Target, an mRNA interferase from Pseudomonadota: MVEVIQRGEIWVANLNPPRGQEIGKIRPVLVFQDNALTAIGTPMIIILPMTTQVYPSFKQWRITVTARNRLLRDCQVIVDQPRTLDRSRFGEGPLATLSTAEMEAVEHAFLGVCGMFHYAIHPR

Starting design, a 64-residue minibinder: MTEEKIKSLKAQIKSSIEGKSPSLKKLFEEGLDYIMKNASDKDQLLKGLYQLQEAIDAVADDDQ

Predicted starting complex, target first:
Amino acid sequence: MVEVIQRGEIWVANLNPPRGQEIGKIRPVLVFQDNALTAIGTPMIIILPMTTQVYPSFKQWRITVTARNRLLRDCQVIVDQPRTLDRSRFGEGPLATLSTAEMEAVEHAFLGVCGMFHYAIHPR
Amino acid sequence: MTEEKIKSLKAQIKSSIEGKSPSLKKLFEEGLDYIMKNASDKDQLLKGLYQLQEAIDAVADDDQ
């Protein structure tokens, strides 16, 4: 069955080839791309990678998602490493879905790392 | 010593993958193959295998 990839879902995906010294990057990712864009069949999907190495010292731009559903480990969303992935790189999902509050925290942190807090705080 | 650890971890990964759904097996097998073919040294190989095992452990099978 072909599942629709939707914003707010966590999927396991293949991030190879690597962008540094690490190799064999299969890990959970948060789907961040707007659903309307995904629905028109873009070949790539915007995601934020996740890590099982939960570090409290990066709270202001990392969002911790506790284990739930098919996600068996607590993970942190890494908002400063957005990537695009070909649809063929998504293995299985959804493992879990972020709550509205969790997604708002991700969005707020993402705006910050992109220098866009003026859009989050001011009108519109 | 390091060779034996790599061998042991590779075997552990293969065992962990066998219990997964076909699509998860394909994903993780592709990851394992990539690591084995592209690691530049034994340290990178070992770190890649540890990372792969962590990813395998983070995912429950699809039961729907």

The site spans target strands carrying Val12, Asn14, Ile26 and Leu95, and loops carrying Asn16 to Pro18, Arg70 to Arg73, and Glu92. The binder meets it with its second and third helices and adjoining loops. None of these binders was made or tested, so every structure and binding effect is a prediction. Substitutions always refer to the binder and are made on the best design so far.

## Step 1: Leu24Asp and Leu27Ile

Problem: In binder helix 2, Leu24 rests against target Glu92, and Leu27 against target Val12, Asn14, Ile26 and Gly91. What follows from Leu24Asp with Leu27Ile?

Solution: Predicted affinity increases, and both are kept. Asp24 forms a salt bridge with target Arg70 and a hydrogen bond to the Glu92 backbone, while Ile27 touches target Asn14, Ile26, Arg89 and Phe90. The charge pair is a plausible cause, though neither substitution is tried alone.

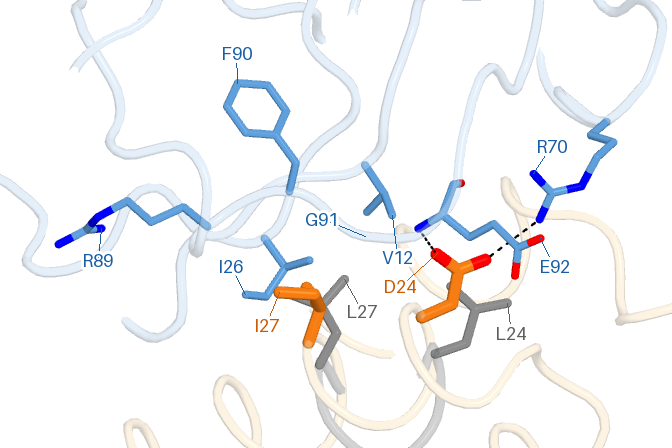
Leu27Ile and Leu24Asp near target Ile26, Arg70 and Glu92, with old side chains gray, new ones orange and target residues blue. In every panel, a dashed line is a polar contact in that particular model; the description keeps to bonds found in a majority of the models.

## Step 2: Ser23Ile

Problem: Binder Ser23, in helix 2, lies against target Gly91 and Glu92. How does Ser23Ile fare?

Solution: The design ranks higher, so Ile23 stays. It touches the same two residues, and its larger nonpolar side chain probably covers them more fully.

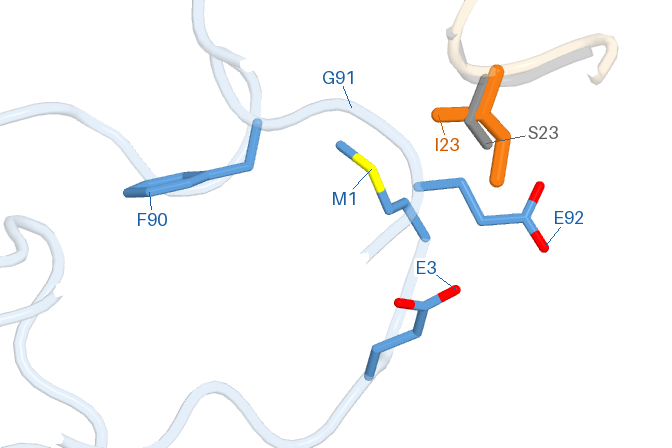
Ser23Ile beside target Phe90, Gly91 and Glu92.

## Step 3: Asp24Tyr and Tyr34His

Problem: Binder Asp24 pairs with target Arg70, while Tyr34, further along helix 2, contacts target Asn16, Pro17, Pro18 and Ile23. What do Asp24Tyr and Tyr34His do?

Solution: Predicted affinity decreases sharply. Tyr24 reaches target Val12 and Leu95 but forms no salt bridge, and His34 loses both target prolines. Either loss could be responsible.

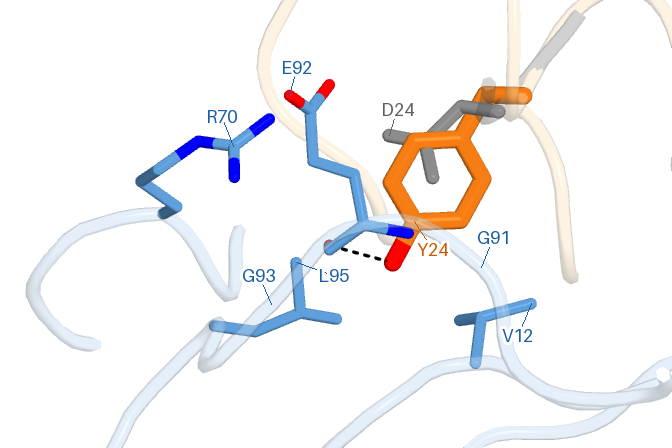
Asp24Tyr among target Val12, Arg70, Glu92 and Leu95.

## Step 4: Asp24Arg

Problem: Binder Asp24 bonds with target Arg70 and the backbone of the acidic Glu92. What happens with Asp24Arg alone?

Solution: The variant ranks far lower and cannot be placed reliably on the target. Reversing the charge probably turns attraction to target Arg70 into repulsion.

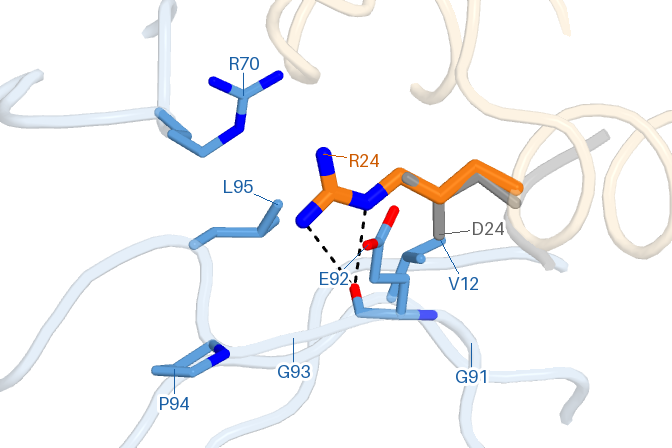
Asp24Arg with target Val12, Arg70 and Glu92.

## Step 5: Asp24Phe and Glu30Lys

Problem: Asp24Phe replaces the partner of target Arg70, and Glu30Lys reverses a helix 2 charge that only grazes target Asn14. How does the pair rank?

Solution: It ranks much lower, with no dependable binding geometry. Phenylalanine cannot make the polar side-chain bonds of aspartate, a likely cost, although Lys30 may contribute.

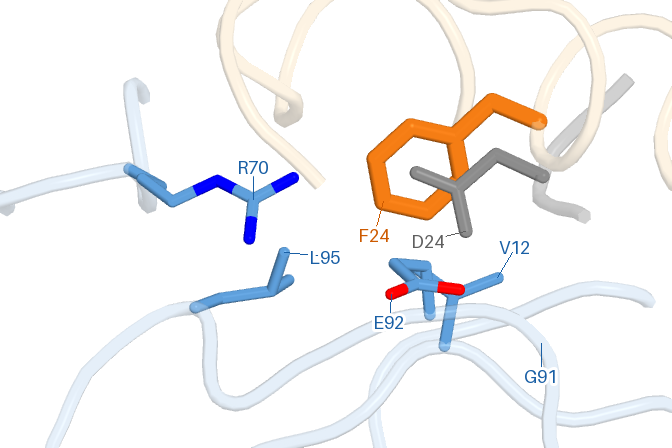
Asp24Phe near target Arg70, Glu92 and Leu95.

## Step 6: Ile35Val and Val59Trp

Problem: Binder Ile35, in helix 2, touches target Gly24. Binder Val59, just beyond helix 3, sits against target Val12 and Leu95. What is the effect of Ile35Val with Val59Trp?

Solution: There is a large decrease in predicted affinity, and the binder's placement becomes uncertain. Tryptophan may be too bulky here, but its effect cannot be separated from that of Val35.

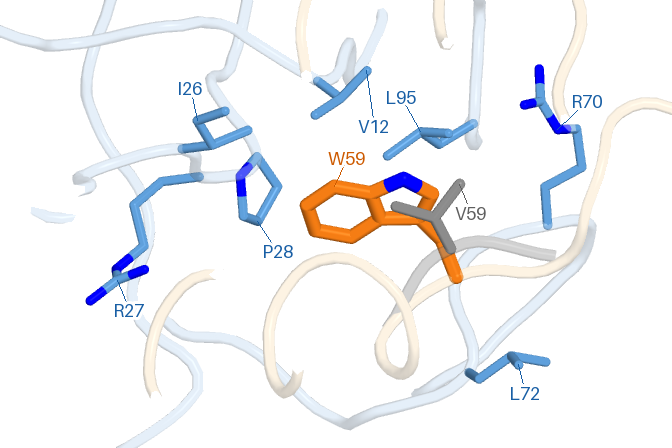
Val59Trp amid target Val12, Leu72 and Leu95.

## Step 7: Asp24Lys

Problem: Asp24Lys puts a flexible amine where binder Asp24 meets target Arg70 and Glu92. Where does it rank?

Solution: It lands far lower than the best design so far, without a convincing bound arrangement. As with arginine, a positive charge seems ill suited to the neighbourhood of target Arg70.

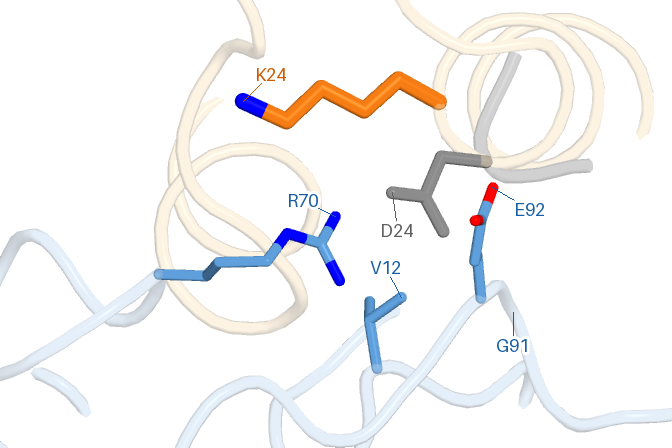
Asp24Lys laid onto the earlier design's pose, beside target Arg70 and Glu92.

## Step 8: Ile27Lys and Ala58Arg

Problem: Binder Ile27 contacts target Ile26, Arg89 and Phe90. Binder Ala58, in helix 3, touches target Arg73 and shares a backbone hydrogen bond with target Leu72. What comes of Ile27Lys and Ala58Arg?

Solution: Predicted affinity decreases greatly, and no trustworthy complex emerges. Both substitutions put positive charges near target arginines, so either might be repelled.

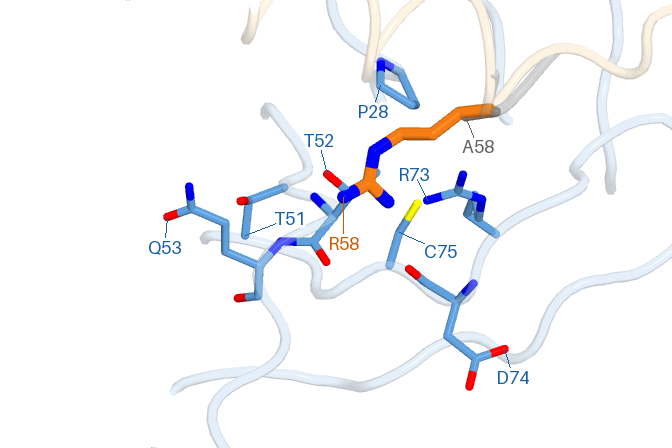
Ala58Arg overlaid on the earlier design's pose, near target Pro28, Thr52 and Arg73.

## Step 9: Ala58Met and Ala60Phe

Problem: Binder Ala58 adjoins target Leu72 and Arg73. In the following loop, Ala60 touches target Arg70 and Leu72, bonding backbone to backbone with the former. How do Ala58Met and Ala60Phe perform?

Solution: Together they rank far lower. Met58 adds contacts with target Pro28 and Thr52, but Phe60 loses the backbone bond and scarcely reaches Leu72. That suggests the ring displaces the loop, though methionine could share the blame.

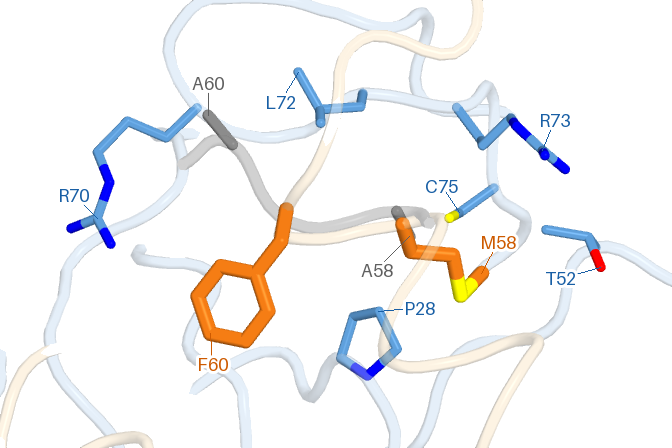
Ala58Met and Ala60Phe along target Arg70, Leu72 and Arg73.

## Step 10: Asp62Ile

Problem: Asp62, in the binder's tail, lies near the similarly charged target Glu92. What does Asp62Ile change?

Solution: Predicted affinity is essentially unchanged, and Asp62 is retained. Ile62 makes no lasting target contact. Any repulsion it removes was probably weak.

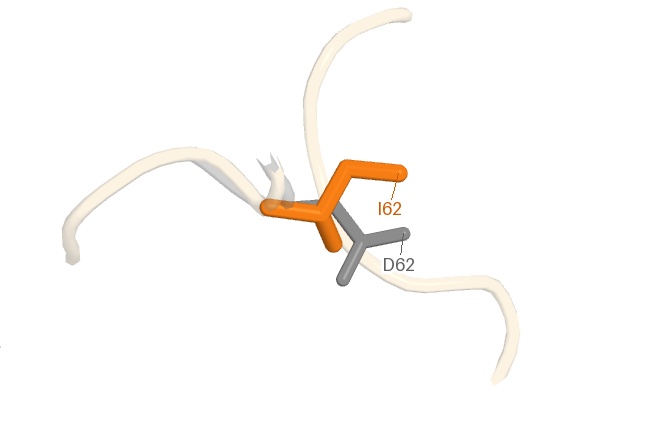
Asp62Ile, with no target residue close enough to be drawn.

## Step 11: Ile23Met and Glu30Asp

Problem: Binder Ile23 covers target Gly91 and Glu92, and binder Glu30 brushes target Asn14. What results from Ile23Met with Glu30Asp?

Solution: The ranking holds about level, so neither is adopted. Both new residues repeat the old contacts, as might be expected when nonpolar replaces nonpolar and acid replaces acid.

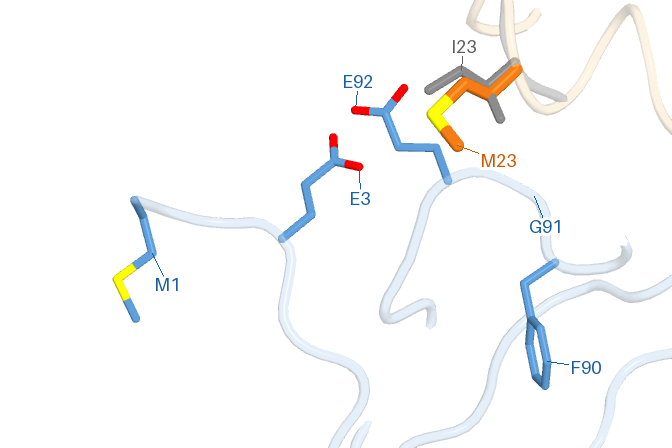
Ile23Met next to target Phe90, Gly91 and Glu92.

## Step 12: Tyr34Val

Problem: Binder Tyr34 lies on target Asn16, Pro17, Pro18 and Ile23. How does Tyr34Val compare?

Solution: It ranks about the same, and tyrosine stays. Val34 touches target Asn16 and Gly24, while binder Glu30 gains a hydrogen bond to target Asn14. The proline contacts appear dispensable, which points toward Asp24Tyr as the likelier cost in step 3.

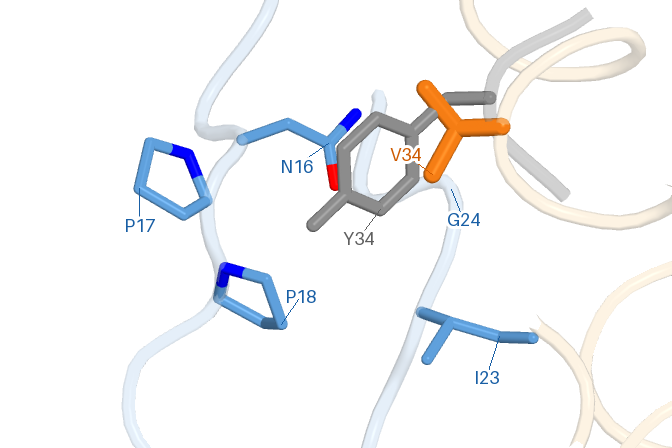
Tyr34Val by target Asn16, Pro17, Pro18 and Gly24.

## Step 13: Gln44Glu and Ala55Val

Problem: In binder helix 3, Gln44 hydrogen-bonds to the backbone of target Gln21 and touches target Ile23, while Ala55 just reaches target Ile26. What do Gln44Glu and Ala55Val bring?

Solution: They increase predicted affinity, and both are carried forward. Val55 settles against target Ile26 and Pro28, while Glu44 has no stable contact. Binder Gln51 gains a hydrogen bond to the target Ile26 backbone, although binder Tyr34, Ile35 and Val59 lose some packing. The added nonpolar contact of valine is a likely reason, but Glu44 may also matter.

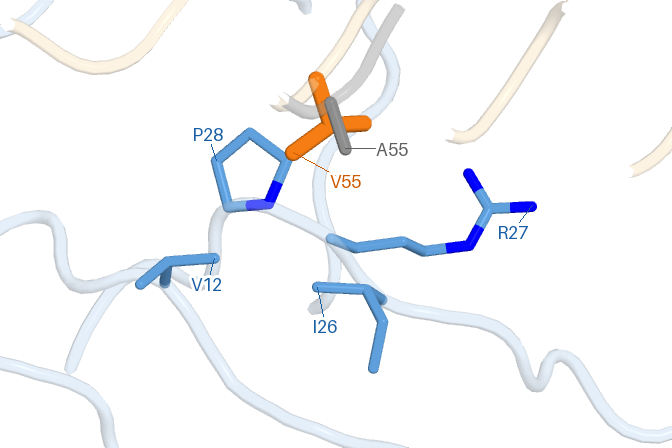
Ala55Val facing target Val12, Ile26, Arg27 and Pro28.

## Step 14: Ile27Ala and Val59Phe

Problem: Binder Ile27 now rests on target Ile26 and Phe90, and binder Val59 on target Leu95. Where do Ile27Ala and Val59Phe leave the design?

Solution: It ranks much lower, with its position on the target unresolved. Alanine may leave a gap, phenylalanine may crowd its neighbours, or both may occur.

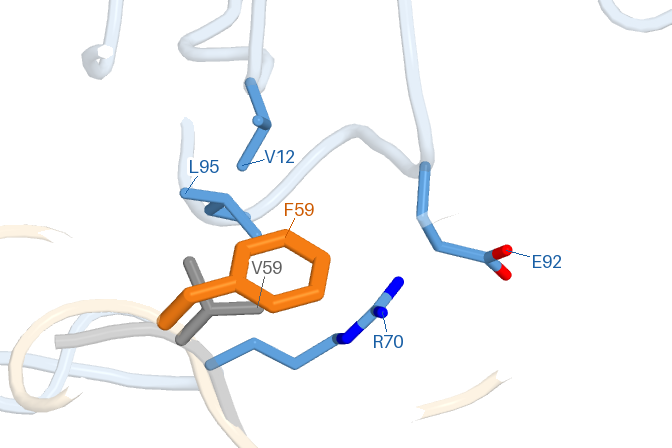
Val59Phe near target Val12, Arg70 and Leu95.

## Step 15: Gly31Tyr and Asp57Leu

Problem: Gly31 in binder helix 2 makes faint contact with target Ile26, as Asp57 in helix 3 does with target Leu72 and Arg73. What happens with Gly31Tyr and Asp57Leu?

Solution: A steep decrease in predicted affinity follows. Tyr31 meets target Asn16, Lys25 and Ile26, and Leu57 remains peripheral. However, binder Leu52 loses target Ile26 and binder Val55 loses target Pro28, so the ring may wedge helix 3 away.

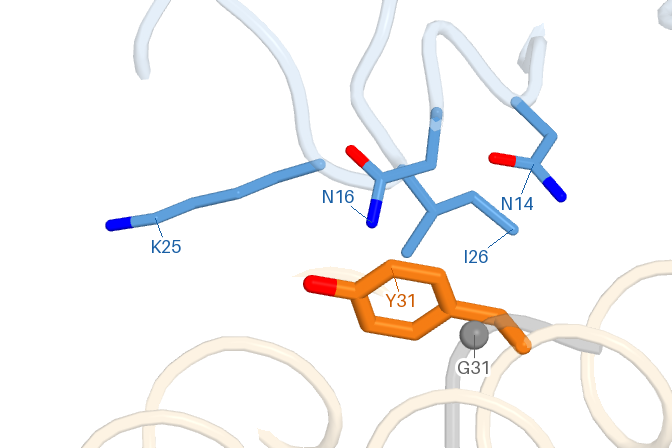
Gly31Tyr among target Asn14, Asn16, Lys25 and Ile26.

## Step 16: Ile23Ser and Asp24Glu

Problem: Binder Ile23 lies on target Gly91 and Glu92, and binder Asp24 bonds with target Arg70 and the Glu92 backbone. How do Ile23Ser and Asp24Glu fare?

Solution: The pair ranks far lower. Ser23 hydrogen-bonds to target Glu92, and Glu24 keeps the salt bridge but loses the backbone bond. Undoing step 2 probably costs something, and glutamate may be too long to make both bonds.

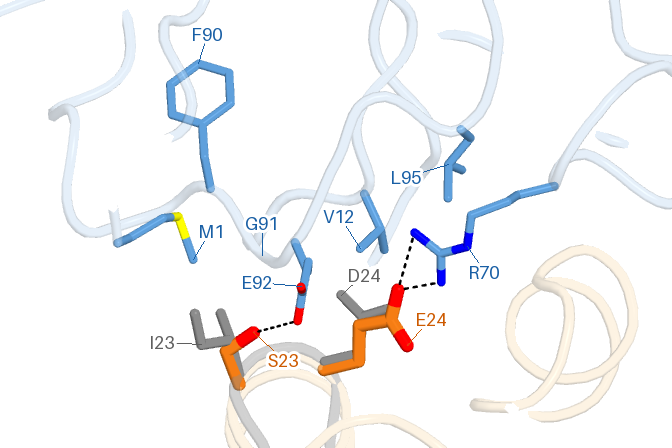
Asp24Glu and Ile23Ser beside target Arg70, Gly91 and Glu92.

## The final design

The best design overall comes from step 13. It carries Ser23Ile, Leu24Asp, Leu27Ile, Gln44Glu and Ala55Val, ranks far higher than the start, and has a confidently predicted interface.

Final sequence: MTEEKIKSLKAQIKSSIEGKSPIDKKIFEEGLDYIMKNASDKDELLKGLYQLQEVIDAVADDDQ

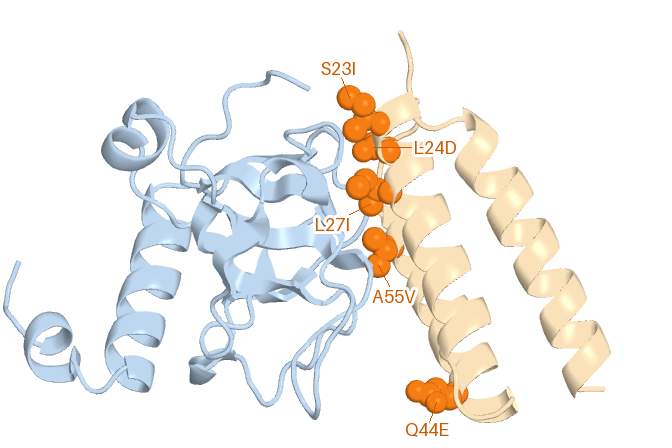
The final complex, with the target pale blue, the binder pale orange and side chains that differ from the start as orange spheres.

## What this target wants

The predictions favor aspartate at binder position 24, reaching both target Arg70 and the Glu92 backbone, beside a nonpolar residue such as isoleucine or methionine at 23. Around target Ile26 they favor a hydrophobic cluster, here binder Ile27, Phe28, Leu52 and Val55. Small binder residues at 58 to 60 allow backbone bonds to target Leu72 and Arg70 and contact with Leu95. Binder positions 34 and 62 appear more tolerant.

The clearest thing to avoid is positive charge at binder position 24. The predictions also disfavor aromatics or glutamate there, lysine or alanine at 27, and bulky residues at 31 or 58 to 60, although that evidence comes only from paired substitutions.